The starting design is a nanobody (VHH) modelled against the outer-membrane lipoprotein LolB of Chromohalobacter salexigens. Its CDR3 lies across the target's strands and adjoining loops, while CDR1 and CDR2 add contacts on a helix and a nearby strand.

Target sequence: CASQAPSPDQSRDRGDWEAQIERLQTLDAWSLAGKVGLRTNEGSESANIDWQQRPDTYRILISGPFGAGRTLLTGRPGAVTLTNGEGRFEAETPEALMEQQLGWSLPISALDYWVRGLPAPEGGERIEHDEQGFPQQLRQFGWTIEYRDWTRADTLWMPRRLVMTYGELRATLVANQWQLLSDT

Starting design: QVQLQESGGGLVQPGGSLRLSCAASGFSISTSVMSWVRQAPGEGREWVSDIGASGIYKYYADSVKGRFTIARDNVKNTLYLLMDSLKSDDTAVYYCARIKPRLLGPRKYAYWGQGTQVTVSS

The two are predicted to dock like this:
């Protein structure tokens, strides 16, 4: 099998996390593709996610199967746009757009760090680690992020499955594929 | 048993004020985007106002800007609509609702209250 022998033989060892933290902190261009889920007391929904991150911009596309719709969130300094089948909406923050159009939000600038296994800067975080010293649970800004699986992308261990909770809201992100674009 | 129960409506003169309340039970509004929607006799439902979970972002229909104020009290699990400078065309049944958290599709409301009547008449 070409390329996918990837994870079972690549055990995470003690020290691997410490050795990669600086590289994760400086990783400012990447993409991920996978699945996102949202669960509340009223039900659940899942969709595909394609996230392209660059130093000054981001593009997050949430899409359903077979034309179930699209939600595109694009951000740059001072300007955020949400586009879906109902139109194009602008605001200074992604949180405002998500609340207005989607009925919920999380801090997108913090999620940029959380998906890499890092706490966002400037926010009293609390981190619990697993036996191998990798983040197992991160609490920040009232959110709890549980790291349920890790995968190897190039030479870095990246989160594969995150469960993020805030009150009754439960968001799950599964990164089926990572592309690391600034690992130099 | 999720419920939303509006109260505080009544008969008021033009230029008058009312404060509507919406008590929620069976879920917490603290993580919810909440909304007021009204329906005049013989008309469809008209969006009035939204408030985000944090209470920082508040939005109003053009017809009510500057006259209405939406508020929330997460401790009492209650949403409010403070209405000033009421006009006859504000006469309607007022409903509160939760905006359903979604990834895709048009925004949708979950959990409607029974409504409270506001009548603006001399």
């Amino acid at each position: 099998c070409a390329s996918q022998a990837p994870s079972p033989d690549q055990s995470r060892d003690r020290g691997d996390w410490e050795a990669q933290i600086e590289r994760l902190q400086t990783l400012d261009a990447w993409s991920l593709a996978g699945k996102v889920g949202l669960r509340t007391n009223e039900g659940s929904e899942s969709a595909n996610i394609d996230w392209q991150q660059r130093p000054d911009t981001y593009r997050i596309l949430i899409s359903g199967p077979f034309g179930a719709g699209r939600t595109l969130l694009t951000g740059r300094p001072g300007a955020v746009t949400l586009t879906n089948g109902e139109g194009r909406f602008e605001a200074e923050t992604p949180e405002a757009l998500m609340e207005q159009q989607l009925g919920w939000s999380l801090p997108i600038s913090a999620l940029d760090y959380w998906v890499r296994g890092l706490p966002a800067p400037e926010g009293g975080e609390r981190i619990e680690h697993d036996e191998q010293g990798f983040p197992q649970q991160l609490r920040q800004f009232g959110w709890t992020i549980e790291y349920r699986d890790w995968t190897r992308a190039d030479t870095l261990w990246m989160p594969r499955r995150l469960v993020m909770t805030y009150g009754e809201l439960r968001a799950t992100l599964v990164a089926n594929q990572w592309q690391l674009l600034s690992d130099t | 048993q999720v419920q939303l129960q509006e109260s505080g409506g009544g008969l008021v003169q033009p230029g008058g004020s009312l404060r509507l309340s919406c008590a929620a039970s069976g879920f917490s509004i603290s993580t919810s985007v909440m909304s007021w929607v009204r329906q005049a006799p013989g008309e469809g439902r008209e969006w009035v106002s939204d408030i985000g979970a944090s209470g920082i972002y508040k939005y109003y229909a053009d017809s009510v800007k500057g006259r209405f104020t939406i508020a929330r009290d997460n401790v009492k699990n209650t949403l409010y609509l403070l209405m000033d400078s009421l006009k006859s065309d504000d006469t309607a049944v007022y409903y509160c609702a939760r905006i359903k958290p979604r990834l895709l599709g048009p925004r949708k409301y979950a959990y409607w209250g029974q409504g409270t009547q506001v009548t603006v008449s001399s």

All structures and binding outcomes here are computational estimates, and none has been measured. Numbering is sequential along each chain, with no antibody scheme, and residues belong to the binder unless assigned to the target.

In CDR3, Leu103 and Leu104 rest on the target's strands, and both hydrogen-bond through their backbones to target Glu45. Arg98 forms salt bridges with target Glu42 and Glu168. This is the initial working design, which a variant replaces only when predicted to bind better.

Round 1 combines p.Thr31Val, p.Val33Trp, p.Pro101Tyr and p.Pro106Lys. Thr31 touches target Tyr166, Val33 target Glu99 and Gly103, Pro101 target Thr40, Trp104 and Leu169, and Pro106 target Glu86. The edits are expected to weaken binding greatly. The variant cannot be placed reliably on the target, possibly because two large aromatic rings do not fit where compact residues sat.

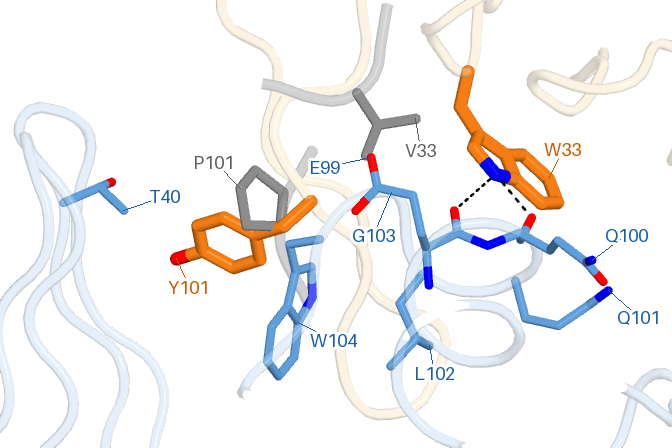
Edits p.Pro101Tyr and p.Val33Trp near target Thr40, Glu99 and Trp104, with old side chains gray, new ones orange and target residues blue. The close-ups each come from a single predicted structure, whose polar contacts are dashed; the text follows the consensus of the predictions, so the two can differ.

Round 2 makes p.Thr31Ala, p.Val33Gln, p.Tyr57Asn and p.Leu104Tyr. Thr31 and Val33 sit as before, Tyr57 grazes target Thr93 and Glu99, and Leu104 lies against target Ala47, Ile62, Ser63 and Arg70. Predicted binding after these edits is weaker. Gln33 and Asn57 hydrogen-bond to target Glu99, but Ala31 loses steady contact and Tyr104 shifts toward target Gly64, Pro65 and Gly69. The disturbed packing may outweigh the added polar contacts.

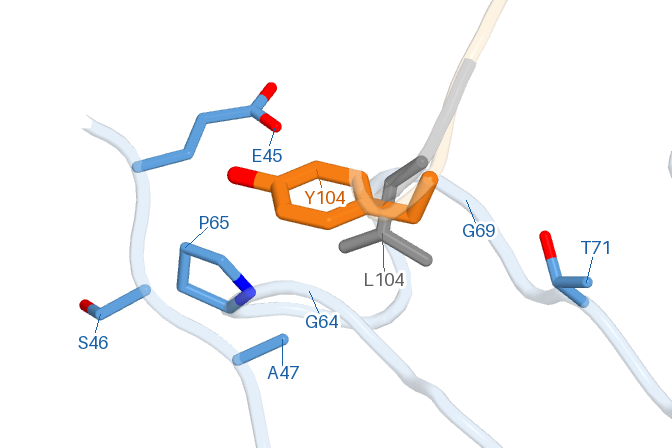
Edit p.Leu104Tyr with target Glu45, Ala47, Gly64 and Pro65.

Round 3 pairs p.Val33Thr, beside target Glu99 and Gly103, with p.Tyr57His at the rim of the interface. For this variant, modelled binding probably persists about unchanged. Thr33 hydrogen-bonds to the backbones of both target residues, and His57 meets target Ala96. Hydrogen bonds lost from Arg107 and Tyr111 may offset these gains.

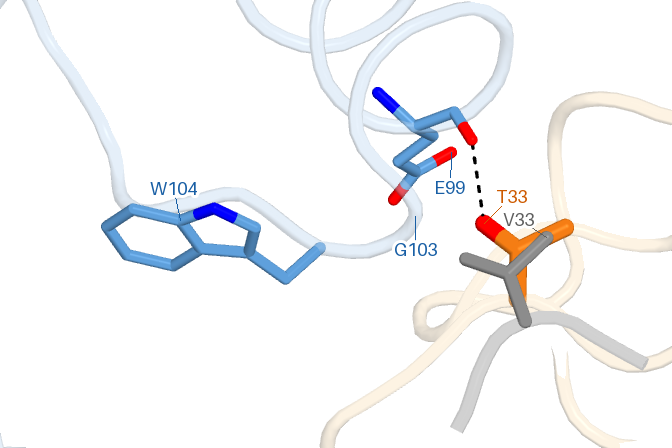
Edit p.Val33Thr with target Glu99, Gly103 and Trp104.

Round 4 tests p.Tyr57Ser, removing the ring that brushes target Thr93 and Glu99. The edit is expected to leave binding roughly as is. Serine only skims target Glu99, which suggests that the ring contributes little in this pose.

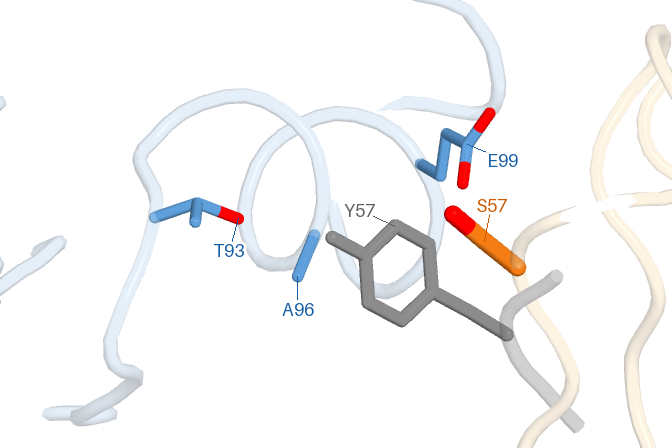
Edit p.Tyr57Ser with target Thr93, Ala96 and Glu99.

Round 5 introduces p.Ala53Ser in CDR2, where alanine scarcely reaches target Glu99. Computed binding after the edit is about the same. Ser53 hydrogen-bonds to that glutamate through backbone and hydroxyl, but such bonds may do little more than replace those made with water.

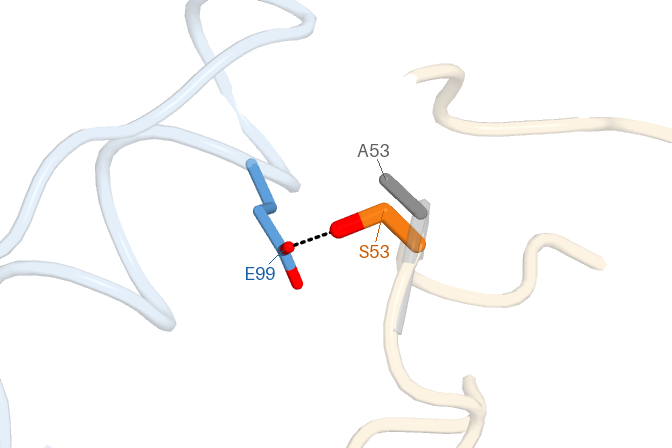
Edit p.Ala53Ser with target Glu99.

Round 6 makes p.Thr31Ser, taking a methyl group from the CDR1 residue against target Tyr166. For this variant, modelled binding probably improves, and it becomes the working design. Ser31 keeps the tyrosine contact, while Arg98 loses its salt bridge to target Glu168. A smaller residue may fit more easily, but the contacts do not explain the gain.

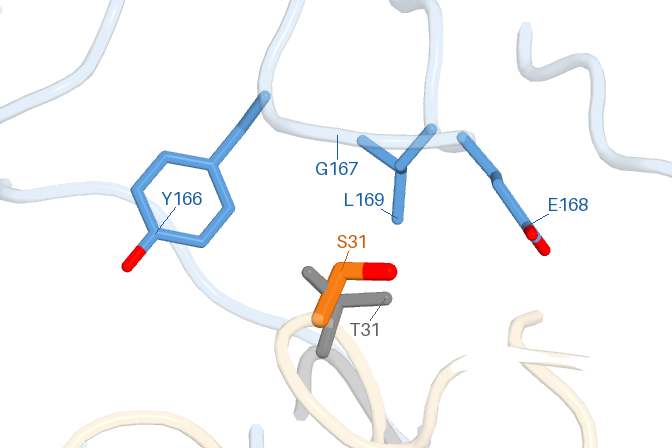
Edit p.Thr31Ser with target Tyr166 through Leu169.

Round 7 joins p.Ser54Arg and p.Arg102Ser. Ser54 has no stable contact, and Arg102 hydrogen-bonds through its backbone to target Leu102 and Trp104. The pair is expected to improve binding and is carried forward. Arg54 reaches target Tyr166, Ser102 keeps both backbone bonds, and Leu104 gains one to target Thr71. Either the new CDR2 contact or reduced bulk in CDR3 could be responsible.

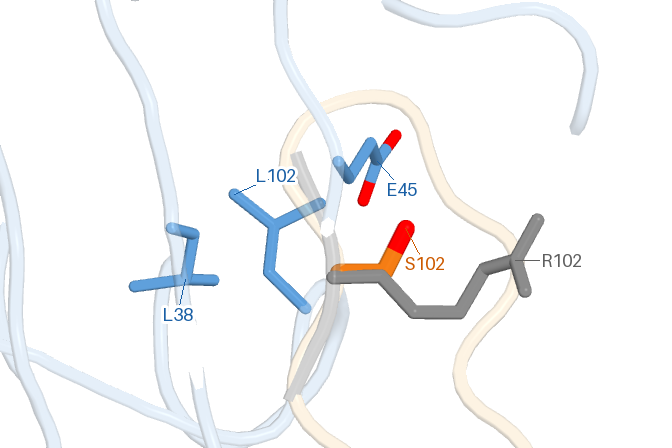
Edit p.Arg102Ser with target Leu38, Glu45 and Leu102.

Round 8 combines p.Ser31Thr, p.Lys100Ala, p.Ser102Leu and p.Gly105Ser. Ser31 contacts target Tyr166 and the backbone of target Glu168, Lys100 touches target Glu42, Ser102 makes its backbone bonds, and Gly105 lightly meets target Thr71, Gln101 and Leu102. Predicted binding after these edits is far weaker. Thr31 lacks serine's hydrogen bond, Ala100 leaves the glutamate, and Leu104 loses its backbone bond to target Glu45. Added bulk and the loss of a flexible glycine may reshape CDR3, though no edit is isolated.

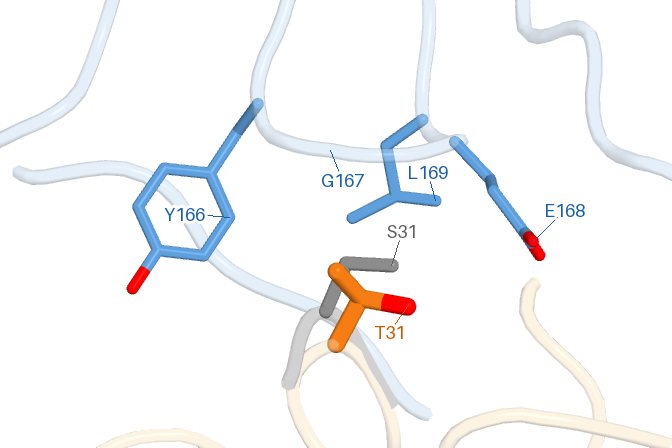
Edit p.Ser31Thr with target Tyr166 through Leu169.

Round 9 tests p.Ser30Arg at a CDR1 position that grazes target Tyr166. For this variant, computed binding probably stays about level. Arginine makes the same marginal contact, so its length and charge appear to go unused.

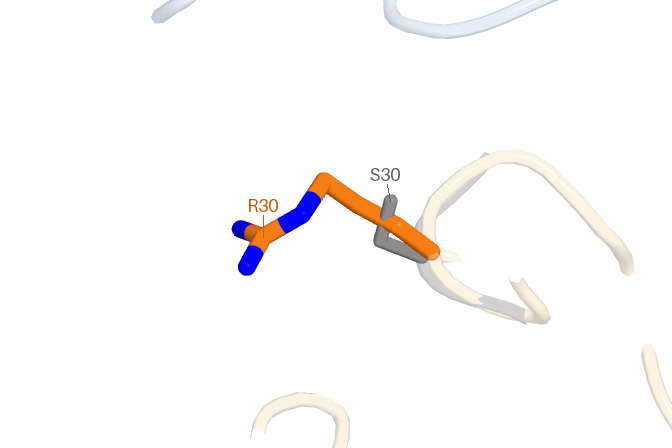
Edit p.Ser30Arg, with no target residue near enough to draw.

Round 10 groups p.Ile29Phe, p.Ser30Arg, p.Ile99Val and p.Lys108Ser. Ile29 and Lys108 have no lasting contact, while Ser30 and Ile99 skim target Tyr166 and Gly103, respectively. The set is expected to leave binding much as it is. Val99 settles against target Gly103, but the other new residues remain peripheral. Losses elsewhere, including the bond from Leu104 to target Thr71, may cancel any benefit.

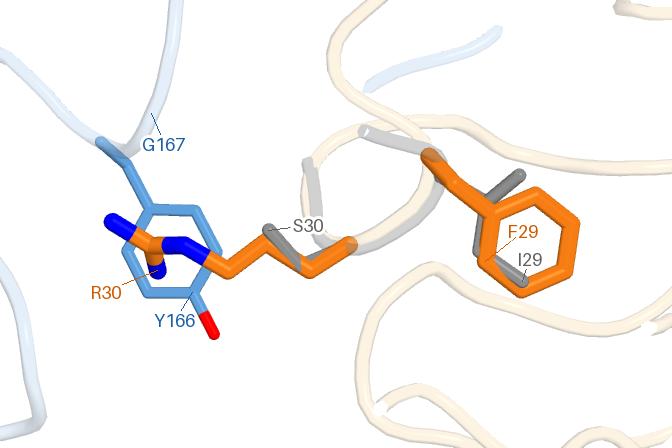
Edits p.Ser30Arg and p.Ile29Phe with target Tyr166 and Gly167.

Round 11 pairs p.Tyr57Ser with p.Pro101Leu. Tyr57 now rests on target Thr93 and Glu95, and Pro101 on target Thr40, Trp104 and Leu169. Predicted binding after the pair is weaker. Ser57 hydrogen-bonds to target Glu99, but Leu101 misses target Leu169, and CDR3 loses backbone bonds to target Glu45 and Thr71. Because p.Tyr57Ser alone is neutral in the starting design, loss of proline's restraint on the loop is the likelier cause.

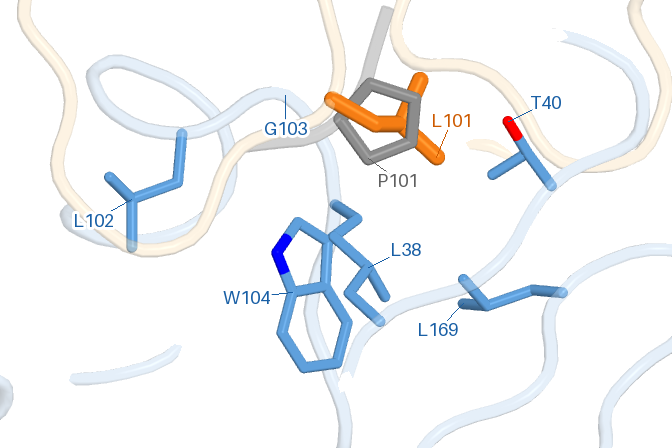
Edit p.Pro101Leu with target Thr40, Trp104 and Leu169.

Round 12 restores two starting residues through p.Ser31Thr and p.Ser102Arg. Ser31 touches target Tyr166 and Glu168, and Ser102 bonds to target Leu102 and Trp104. For this variant, modelled binding probably deteriorates. Arg102 retains the backbone bonds, whereas Thr31 lacks the hydrogen bond to target Glu168. This fits the preference for serine seen in round 6, although arginine may also contribute.

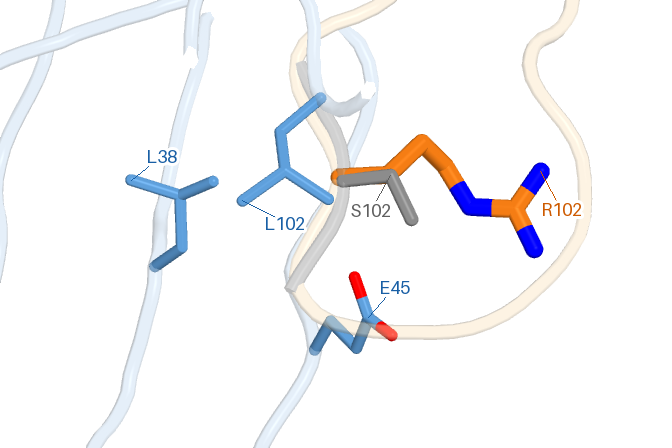
Edit p.Ser102Arg with target Leu38, Glu45 and Leu102.

Round 13 combines p.Ile29Phe, p.Ser30Arg, p.Ala53Met and p.Ile99Val. Ile29 has no stable contact, and Ser30, Ala53 and Ile99 only brush target Tyr166, Glu99 and Gly103, respectively. The edits are expected to improve binding, and all four enter the working design. Met53 lies against target Trp104, Tyr166 and Leu169, and its backbone bonds to target Glu99. Its flexible, nonpolar side chain plausibly suits this hydrophobic patch. The other three edits bring no gain in round 10, which points to methionine, although that round also changes Lys108.

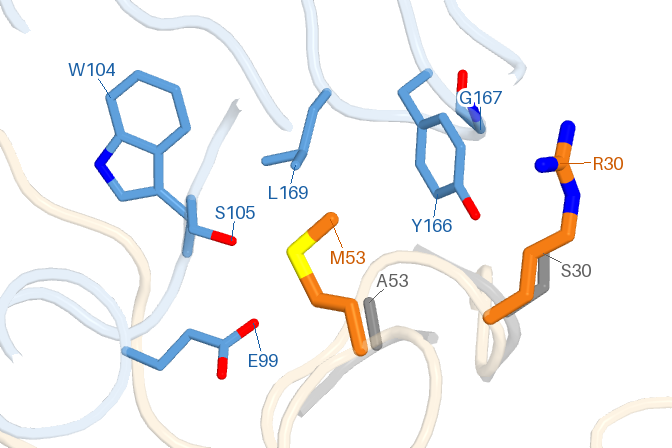
Edits p.Ala53Met and p.Ser30Arg with target Glu99, Trp104, Tyr166 and Leu169.

Round 14 makes p.Arg30Ser, p.Met53Ala, p.Ile56Gly and p.Ser102Arg. Arg30 skims target Tyr166 and Gly167, Met53 covers the hydrophobic patch, Ile56 has no consistent partner, and Ser102 bonds through its backbone. Computed binding after these edits is much weaker. Ala53 no longer reaches the patch, and Ser28 loses its hydrogen bonds to target Glu168. New contacts from Arg102 to target Gln101 and Leu102 apparently do not compensate, and glycine may also loosen CDR2.

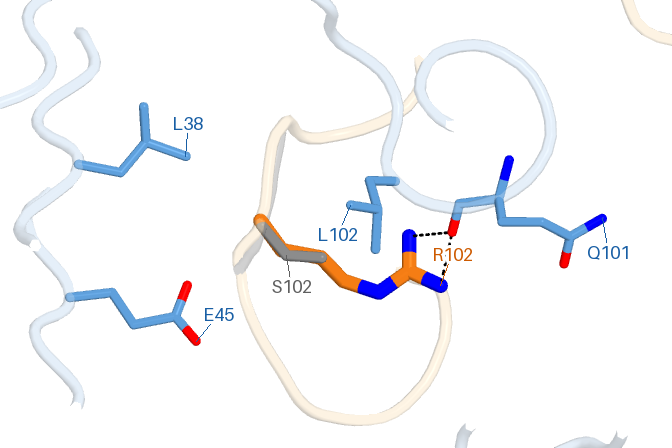
Edit p.Ser102Arg with target Leu38, Glu45, Gln101 and Leu102.

Round 15 pairs p.Ser31Thr with p.Arg54Asp. Ser31 contacts target Tyr166, Glu168 and Leu169, while Arg54 now only grazes target Phe141 and Tyr166. For this variant, modelled binding probably deteriorates slightly. Thr31 again lacks the bond to the backbone of target Glu168, and Asp54 puts a negative charge near target Glu99. The missing bond, charge repulsion or both could account for the decline.

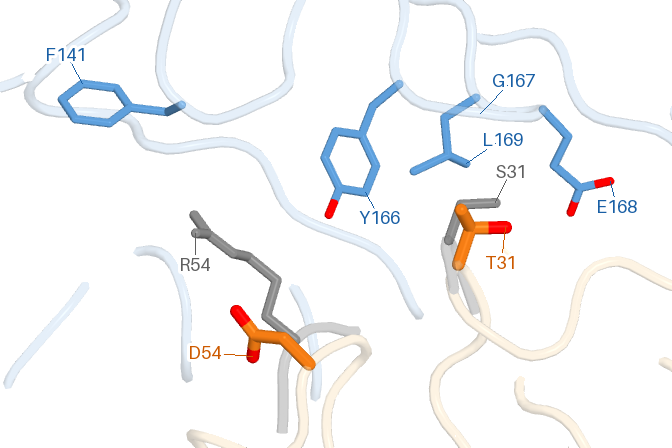
Edits p.Ser31Thr and p.Arg54Asp with target Phe141, Tyr166 and Glu168.

Round 16 tests p.Arg54Tyr and p.Arg98Asn. Arg54 lies loosely by target Phe141 and Tyr166, and Arg98 forms salt bridges with target Glu42 and Glu168. The pair is expected to leave binding about where it is. Tyr54 rests on target Tyr166 and hydrogen-bonds to target Trp143 and the backbone of target Ser105, while Asn98 offers only a hydrogen bond to target Glu42. The gains and the lost salt bridges may balance, or neither may matter much.

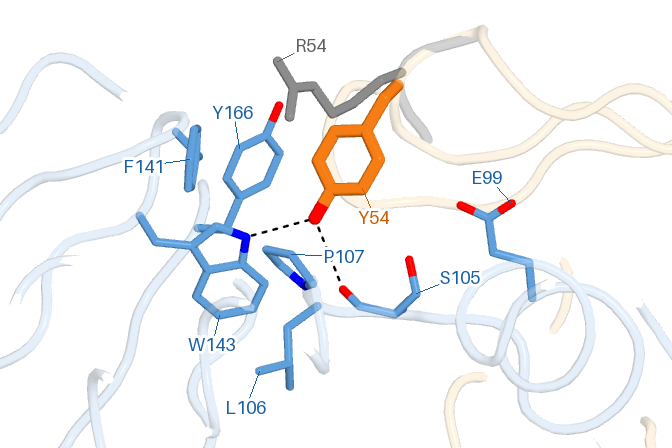
Edit p.Arg54Tyr with target Ser105, Phe141, Trp143 and Tyr166.

Round 17 joins p.Ser31Asn and p.Tyr57Met. Ser31 sits against target Tyr166, Glu168 and Leu169, and Tyr57 against target Thr93, Glu95 and Ala96. Predicted binding after the pair is far weaker. Asn31 bonds to the target backbone, but Ser28 and Met53 lose hydrogen bonds, and Met57 misses target Thr93. The larger residue at position 31 may displace its neighbours, though its effect cannot be separated from loss of the ring.

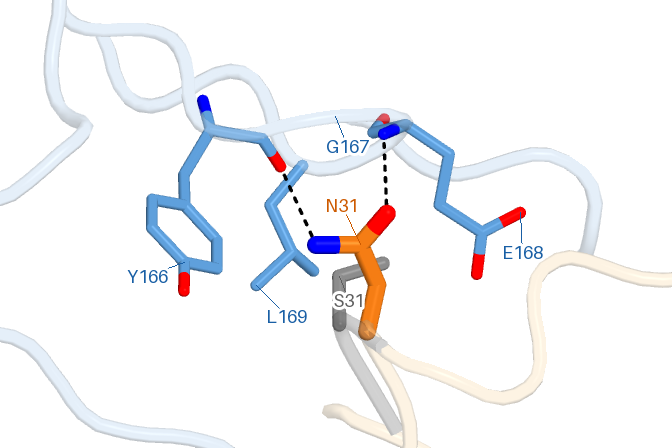
Edit p.Ser31Asn with target Tyr166 through Leu169.

Round 18 combines p.Met53Ser, p.Val99Ile, p.Ser102Leu and p.Lys108Ser. Met53 covers the hydrophobic patch, Val99 touches target Gly103, Ser102 bonds to target Leu102 and Trp104, and Lys108 has no lasting contact. For this variant, computed binding probably deteriorates. The new residues at 99 and 102 preserve the earlier contacts, but Ser53 only brushes target Glu99 and Tyr166. Lost methionine packing is the most visible explanation, though it is not tested alone.

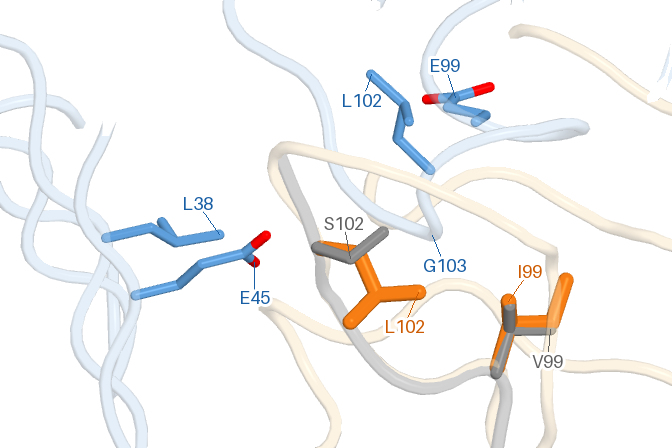
Edits p.Ser102Leu and p.Val99Ile with target Leu38, Glu45, Leu102 and Gly103.

The best design overall is the working design from round 13, which carries p.Ile29Phe, p.Ser30Arg, p.Thr31Ser, p.Ala53Met, p.Ser54Arg, p.Ile99Val and p.Arg102Ser. It is predicted to bind far better than the starting design, and its interface is modelled with confidence.

Final design: QVQLQESGGGLVQPGGSLRLSCAASGFSFRSSVMSWVRQAPGEGREWVSDIGMRGIYKYYADSVKGRFTIARDNVKNTLYLLMDSLKSDDTAVYYCARVKPSLLGPRKYAYWGQGTQVTVSS

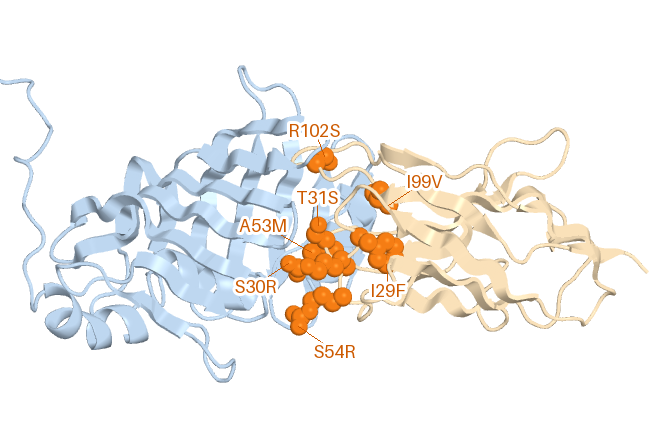
The whole final complex, with the target pale blue, the binder pale orange and side chains that differ from the start as orange spheres.

Against LolB, the predictions favor a binder that keeps CDR3 seated on the target's strands. Pro101 sits against target Thr40, Trp104 and Leu169, while Leu103 and Leu104 supply aliphatic packing and backbone bonds to target Glu45 and Thr71. Position 102 bonds through its backbone with every residue tried, and serine appears preferable, although it is never changed alone. Around this core, Val33 and Val99 meet target Gly103, Tyr57 and Tyr59 line the target helix, and Arg98 and Tyr111 engage target Glu42.

In the other loops, the predictions favor a small serine at position 31, which together with Ser28 hydrogen-bonds to target Glu168, and a nonpolar methionine at 53 that reaches target Trp104, Tyr166 and Leu169. On evidence mostly from combined edits, they disfavor enlarging residue 31 or 102, replacing Pro101 or Leu104, shortening Met53 and, more tentatively, placing an acidic residue near target Glu99. Extra hydrogen bonds to that glutamate bring no predicted gain by themselves.